Side-chain swaps in a nanobody against a Treponema DUF4325 protein

Our target was the DUF4325 domain-containing protein from Treponema, possibly a single domain of it: MRGYNIMETLKIAECGNGYQYQGPRFDDLGPDSGEEFRDEYLIPWLKNNNNASELCVDFEGTVLFTPSFLEESFGGAIRKGFEIVRKIQFKNIPPDVKQQLAKYINKAKKQ

The starting nanobody, numbered sequentially rather than by an antibody scheme, was: QVQLQESGGGLVQAGGSLRLSCAASGNISSLYQVGWYRQAPGKEREFVAAILSDGSTIYADSVKGRFTISRDNAKNTVYLQMNSLKPEDTAVYYCASDSFDYWGQGTQVTVSS

Backbone model:
């Protein structure tokens, strides 16, 4: 294993219809929800890459960032027991949004 | 939490204009973003426009150049100026804040040909 810095990257633009405009927190509130992204894409990806040395989520293609989408996706994954979310690196995300997302991740607790 | 109320919808001929208002119950400048969405019969709700806390604006491609979103912090209101309206703009229009978790009754816009 020595000699590889394997970064596994989840590209949001390749998930579903691409999440160009992030939607609401929950599926029953509308399309492109944080709940959908968490359950259909983020958590399965975390399970498949639980031994990766580095994890990255790439927001290239996202135009509208939605606080509730981000909190439910990443904070919600932590609440479901995926502590590894705290180690994810984020790309192509505005600095103020990245800062807010870090706060959501820091505050979230396993339920 | 800040509650939002939509108003300003109506019936208008194609090529016409309307201005929608989204009035807030609290300090609208404390919100990360305020956005407009619309839903036509038989279709999913779709993004229209948003104004962010730093004043920057985002538009769906279908409305770019025709719609303008703005914010008046003194009046606690976000506006959507809709120009060059087309029949395909016919929908119920909703405003929502930060979370997009609460949708009011909306305001109907009907564009006749």
């Amino acid at each position: 294993m020595r000699g590889y810095n394997i970064m596994e990257t989840l590209k949001i633009a390749e998930c579903g219809n691409g999440y160009q405009y992030q939607g609401p927190r929950f599926d029953d509130l509308g399309p492109d929800s944080g709940e959908e992204f968490r359950d259909e894409y983020l958590i399965p990806w975390l399970k498949n890459n639980n031994n990766a040395s580095e994890l990255c989520v790439d927001f290239e293609g996202t135009v509208l960032f939605t606080p509730s989408f981000l909190e439910e996706s990443f904070g919600g994954a932590i609440r479901k027991g995926f502590e590894i979310v705290r180690k994810i690196q984020f790309k192509n995300i505005p600095p103020d949004v990245k800062q807010q997302l870090a706060k959501y991740i820091n505050k979230a607790k396993k339920q | 939490q800040v509650q939002l109320q939509e108003s300003g919808g109506g019936l208008v001929q194609a090529g016409g204009s309307l201005r929608l208002s989204c009035a807030a119950s609290g300090n609208i400048s404390s919100l990360y973003q305020v956005g407009w969405y619309r839903q036509a019969p038989g279709k999913e709700r779709e993004f229209v426009a948003a104004i962010l806390s730093d004043g920057s604006t985002i538009y769906a491609d279908s409305v770019k150049g025709r719609f303008t979103i703005s914010r008046d912090n003194a009046k606690n209101t976000v506006y959507l100026q809709m120009n060059s309206l087309k029949p395909e703009d016919t929908a119920v229009y909703y405003c929502a804040s930060d979370s997009f978790d609460y949708w009011g009754q909306g305001t109907q816009v009907t564009v006749s040909s």

Nobody measured these interactions, so every structure and outcome here is a computed prediction.

We began in the binder's CDR3, with aspartate 98 to threonine and serine 99 to glutamine. Asp98 grazed the target's Thr66, Pro67 and Ser68, while Ser99 made a backbone hydrogen bond to Ser68. The pair was predicted to be neutral, and the parent sequence stayed. Thr98 packed against Pro24 and Thr66 and took over the bond that position 99 lost, so gain and loss may have cancelled.

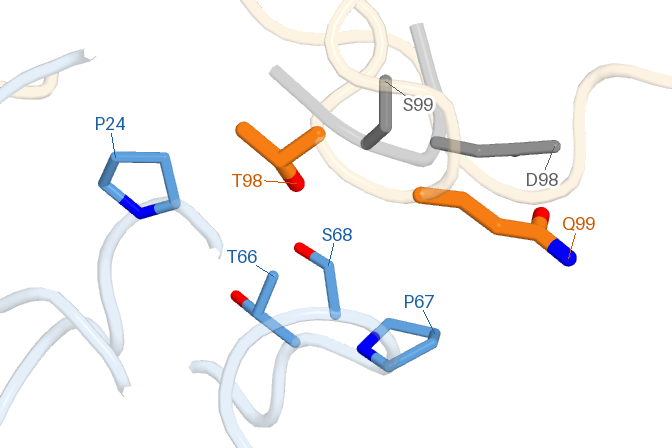
Aspartate 98 to threonine and serine 99 to glutamine near target Pro24, Thr66, Pro67 and Ser68, with old side chains in gray overlaid on the new pose, new ones in orange and the target in blue. These views use one predicted model apiece and draw its polar contacts as dashes; a bond that most other predictions lack is treated as absent in the text.

The next mutant took serine 99 to aspartate, again changing the residue bonded to the target's Ser68. By the score it made no difference, and we kept serine. Asp99 only brushed Pro24 and Ser68, suggesting that this parent depended little on that bond.

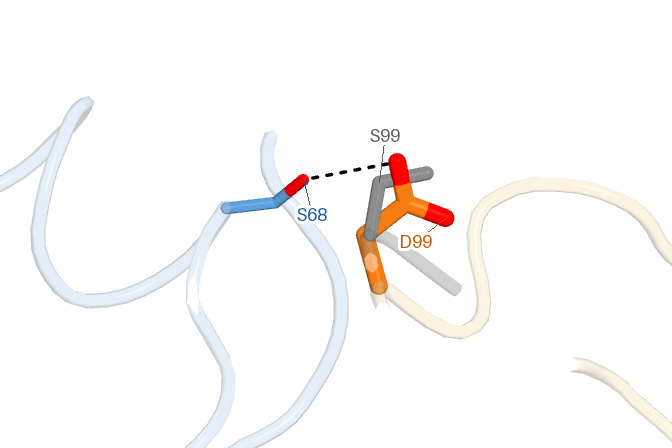
Serine 99 to aspartate beside target Ser68.

In CDR2 came alanine 50 to arginine, where the alanine lightly touched the target's Leu64. This was predicted to be strongly deleterious and was dropped. No reliable pose emerged; presumably a long, charged side chain could not be accommodated beside that leucine.

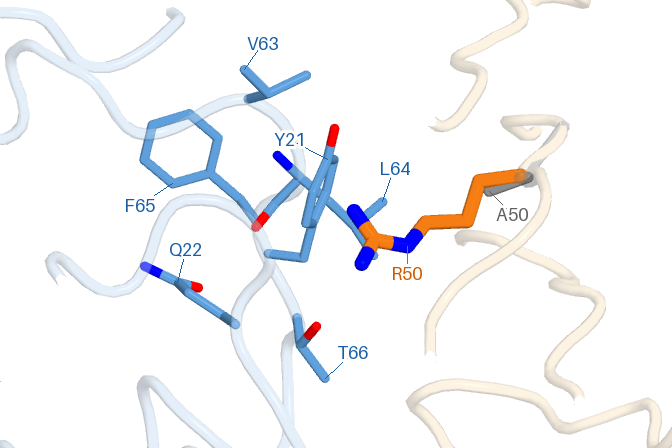
Alanine 50 to arginine, laid onto the parent's pose, near target Tyr21, Val63, Leu64 and Phe65.

Also in CDR2 was aspartate 54 to serine, at a position with no stable target contact. The swap was expected to help, and this mutant became the parent sequence. Ser54 made no lasting contact either, although the binder's Asp98 gained a backbone hydrogen bond to the target's Ser68. The local contacts did not explain the benefit.

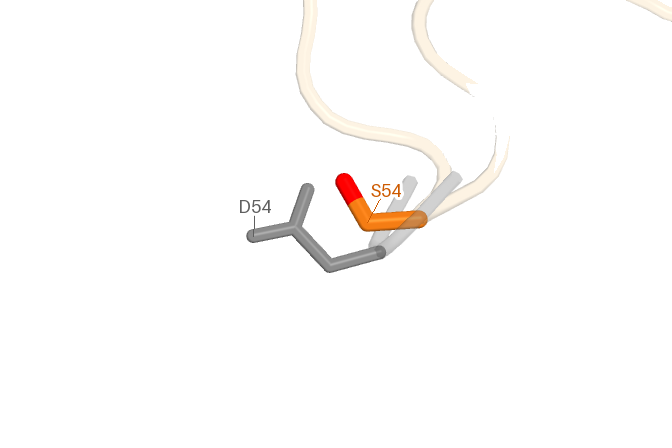
Aspartate 54 to serine, with no target residue close enough to draw.

Back in CDR3, we had phenylalanine 100 to tryptophan. The phenyl ring rested on the target's Gly23 and Pro24. The mutant was inferior by the score, so phenylalanine stayed. Yet Trp100 kept those contacts, reached Leu64 and Thr66, and hydrogen bonded to Thr66. The binder's Ser99 and Asp101 gained bonds too, while Asp98 lost its own. The larger ring may have fitted awkwardly, but the contacts alone would not have told us so.

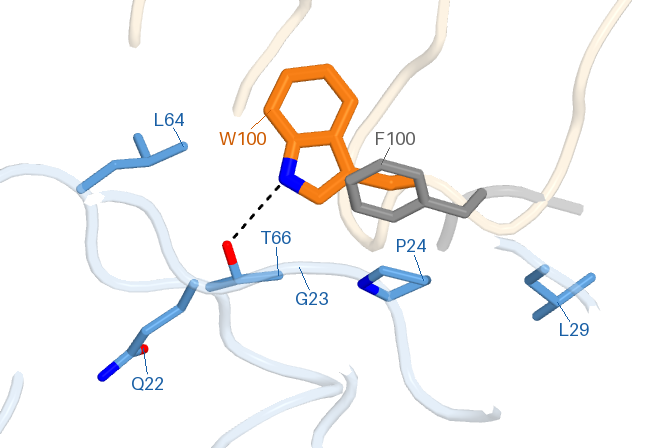
Phenylalanine 100 to tryptophan among target Gly23, Pro24, Leu64 and Thr66.

Then came isoleucine 58 to tryptophan in CDR2, where isoleucine lay against the target's Val63 and Leu64. This swap was expected to hurt badly and was discarded. The complex could not be modelled with confidence, perhaps because the rigid indole was too bulky for this hydrophobic patch.

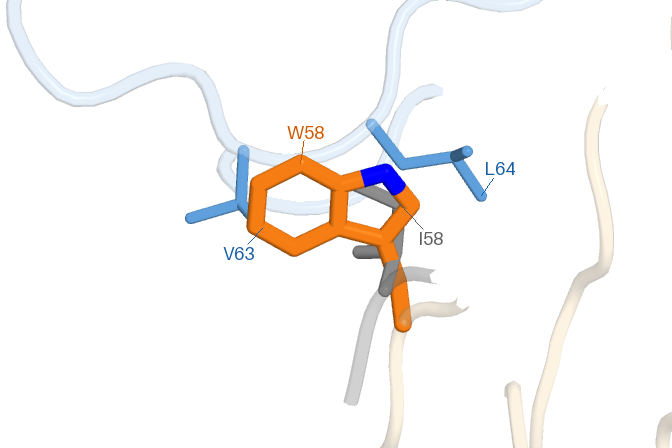
Isoleucine 58 to tryptophan beside target Val63 and Leu64.

In CDR1, glutamine 33 to isoleucine replaced a residue that skimmed the target from Leu64 to Pro67. It was predicted to be beneficial and was carried forward. Ile33 packed against Thr66. Elsewhere, the binder's framework Tyr37 and Arg45 met the target's Pro31, and Ile58 reached Tyr21, though Asp61 and Asp98 lost backbone hydrogen bonds. A branched, nonpolar side chain probably seated better on this stretch than a flexible amide.

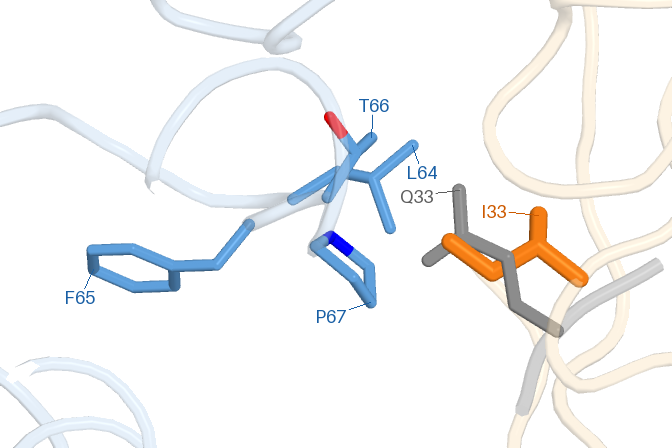
Glutamine 33 to isoleucine facing target Leu64, Phe65, Thr66 and Pro67.

The following mutant combined leucine 52 to isoleucine in CDR2 with aspartate 101 to glutamine in CDR3. Leu52 just reached the target's Leu64; Asp101 lay against Leu29 and hydrogen bonded to Ser68 and the backbone of Arg25. Together the swaps were far inferior by the score, and neither was kept. Ile52 had no persistent contact, Gln101 merely grazed Leu29, and the binder's Ser99 lost its bond to the Ser68 backbone. Those polar losses were plausible culprits, but this mutant could not separate the swaps.

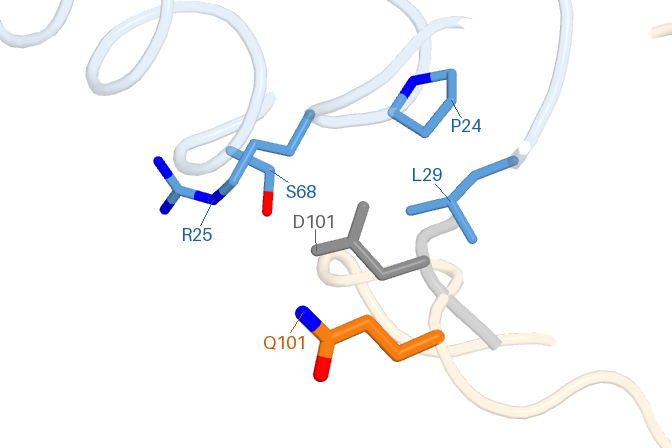
Aspartate 101 to glutamine near target Pro24, Arg25, Leu29 and Ser68.

Serine 53 to asparagine changed a CDR2 residue that had no regular partner on the target. The prediction was neutral, leaving the parent sequence unchanged. Asn53 found no partner either, as one might expect of a modest polar swap outside the interface.

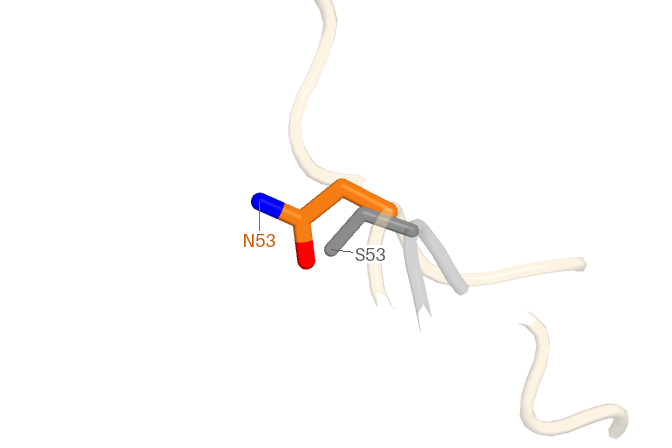
Serine 53 to asparagine, with no target residue within drawing range.

Next, leucine 31 to serine in CDR1 came with tyrosine 59 to phenylalanine in CDR2. Leu31 had no consistent target contact, and Tyr59 brushed the target's Tyr21. This mutant was superior by the score, and both swaps entered the parent sequence. Ser31 still stood clear and Phe59 still brushed Tyr21, so the contacts offered no explanation, and neither swap could be credited alone.

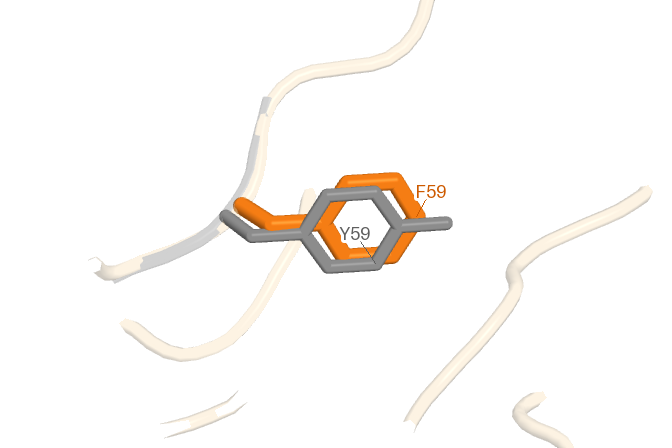
Tyrosine 59 to phenylalanine, with no target residue near enough to show.

We returned to CDR3 with serine 99 to arginine. By now the serine nestled against the target's Ser68 and hydrogen bonded to both its backbone and side chain. The swap was predicted to be severely deleterious and was rejected. Arg99 lay on Thr66 and Pro67 instead; the binder's Phe100 lost Thr66, and Asp101 lost Arg25 and Leu29. Glutamine and aspartate had been tolerated in the starting sequence, so arginine's length and positive charge, or this more engaged loop, may have made the difference.

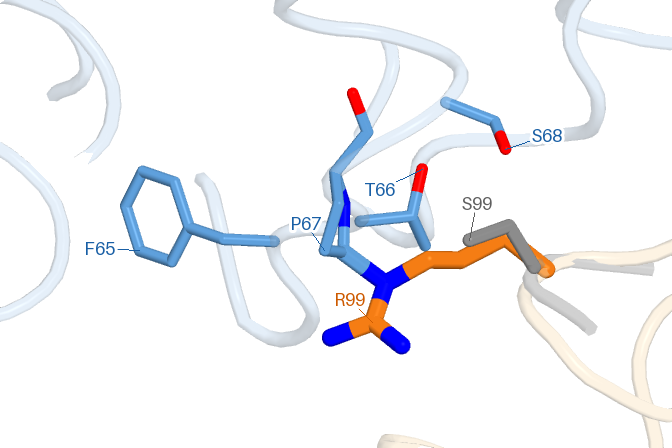
Serine 99 to arginine beside target Phe65, Thr66, Pro67 and Ser68.

Another mutant paired isoleucine 33 to valine with serine 99 to threonine, changing the residues that sat on the target's Thr66 and Ser68, respectively. The pair was expected to hurt greatly, and the parent sequence stood. Val33 only skimmed Leu64 and Pro67, Thr99 retained just a backbone hydrogen bond to Ser68, and the binder's Asp101 lost its bond there. Shortening one side chain and branching the other may each have spoiled a close fit; their shares were unresolved.

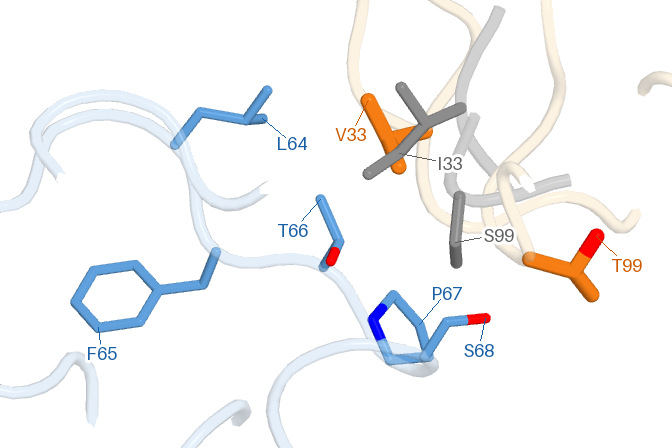
Isoleucine 33 to valine and serine 99 to threonine along target Leu64 to Ser68.

With phenylalanine 100 to leucine, we changed a ring that now covered the target's Gly23, Pro24, Leu64 and Thr66. Leucine was predicted to be deleterious and was not retained. It kept the other contacts but no longer reached Leu64. Taken with tryptophan, this suggested a site suited to the size and flat shape of a phenyl ring.

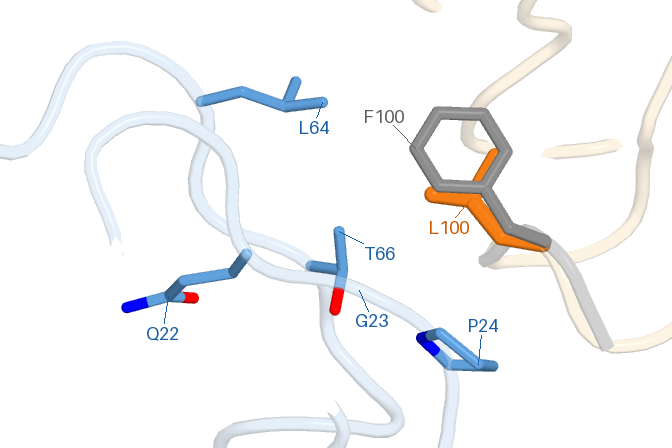
Phenylalanine 100 to leucine among target Gly23, Pro24, Leu64 and Thr66.

Aspartate 101 to glutamine then appeared alone, again replacing the residue that engaged the target's Arg25, Leu29 and Ser68. It was inferior by the score, so aspartate remained. Gln101 kept only a glancing touch on Leu29, and the binder's Ser99 lost its hold on Ser68, although Asp61 regained a backbone hydrogen bond to Tyr21. The short carboxylate probably accepted hydrogen bonds in a geometry that also positioned the neighboring serine.

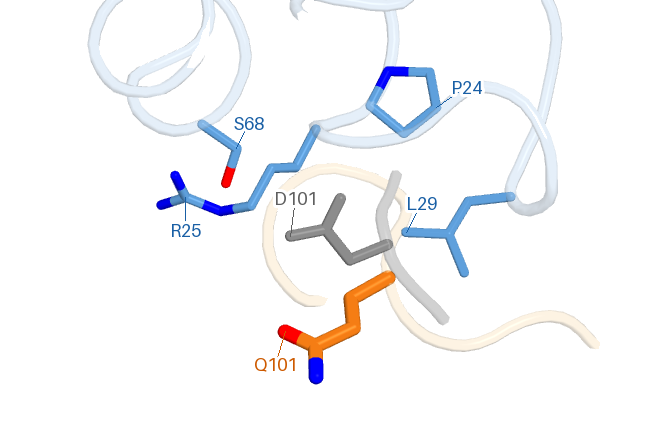
Aspartate 101 to glutamine, as a single swap, near target Arg25, Leu29 and Ser68.

Isoleucine 58 to glutamine altered the CDR2 residue now resting on the target's Tyr21, Val63 and Leu64. The swap was expected to hurt, and we set it aside. Gln58 held only Val63, and the binder's Ser99 lost a hydrogen bond to Ser68. A polar amide was presumably a poor match for these hydrophobic neighbors.

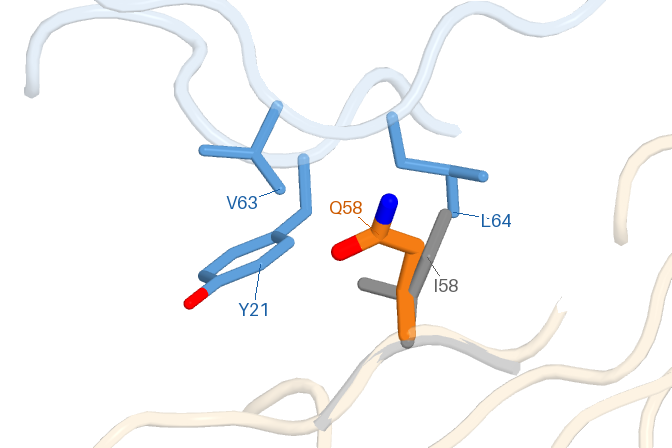
Isoleucine 58 to glutamine beside target Tyr21, Val63 and Leu64.

In CDR1, tyrosine 32 to proline replaced a side chain lying against the target's Pro67. The score was essentially unmoved, and tyrosine stayed. Pro32 also packed on Pro67, though the binder's Ser99 lost a hydrogen bond to Ser68. Apparently that contact needed nonpolar surface more than an aromatic ring.

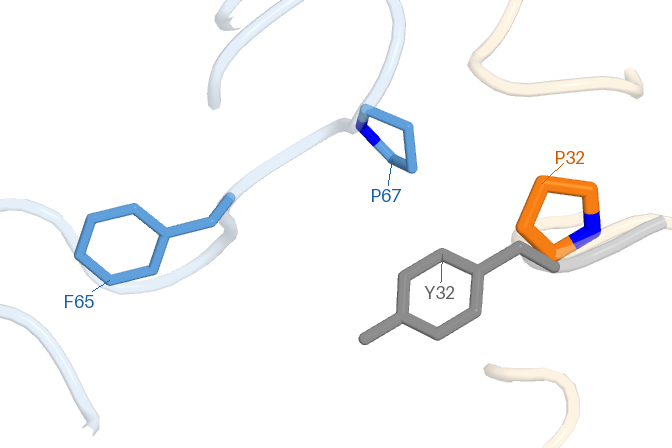
Tyrosine 32 to proline near target Phe65 and Pro67.

Isoleucine 58 to valine revisited the binder's contact with the target's Tyr21, Val63 and Leu64. This was predicted to be neutral, so the parent sequence was retained. Val58 gave up Val63 but held Tyr21 and Leu64. Beside the tryptophan and glutamine mutants, it suggested that a compact aliphatic side chain was what mattered.

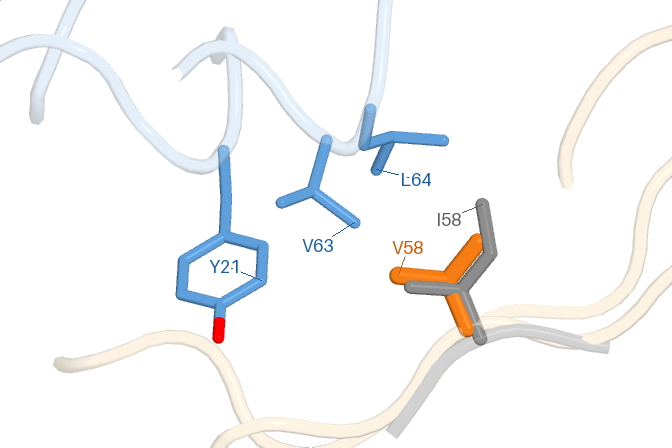
Isoleucine 58 to valine beside target Tyr21, Val63 and Leu64.

The best design therefore carried leucine 31 to serine, glutamine 33 to isoleucine, aspartate 54 to serine and tyrosine 59 to phenylalanine. It was far superior to the start by the score, with a confidently predicted interface: QVQLQESGGGLVQAGGSLRLSCAASGNISSSYIVGWYRQAPGKEREFVAAILSSGSTIFADSVKGRFTISRDNAKNTVYLQMNSLKPEDTAVYYCASDSFDYWGQGTQVTVSS

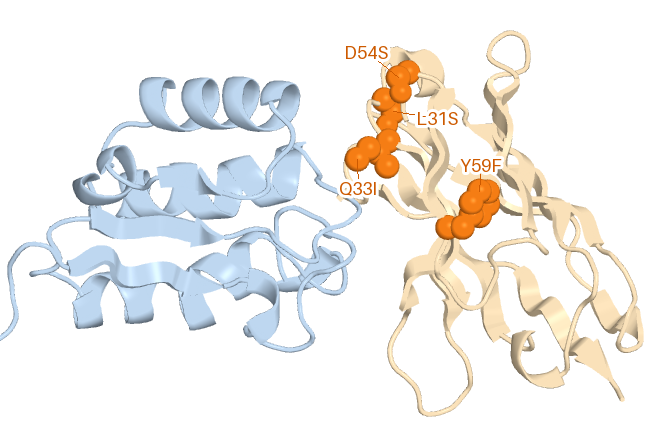
The final complex, with the target pale blue, the binder pale orange and side chains differing from the start as orange spheres.

So what did the predictions favor against this target? Its Tyr21, Val63 and Leu64 suited compact hydrophobic packing from isoleucine or valine at binder position 58, alongside framework Phe47. Its Thr66 suited isoleucine at 33, Pro67 accepted tyrosine or proline at 32, and the surface spanning Gly23, Pro24, Leu64 and Thr66 preferred phenylalanine at 100. Around its Ser68 and Arg25 backbone, the predictions favored short hydrogen-bonding side chains, the binder's Ser99 and Asp101. From the framework, Tyr37 and Arg45 covered the target's Pro31, and Trp103 bonded to the Leu29 backbone. The swaps to avoid were arginine at 50 or 99, tryptophan or glutamine at 58, tryptophan or leucine at 100, glutamine at 101, and valine at 33 combined with threonine at 99. Serine at 54, and serine at 31 together with phenylalanine at 59, were also favored, for reasons the contacts left open.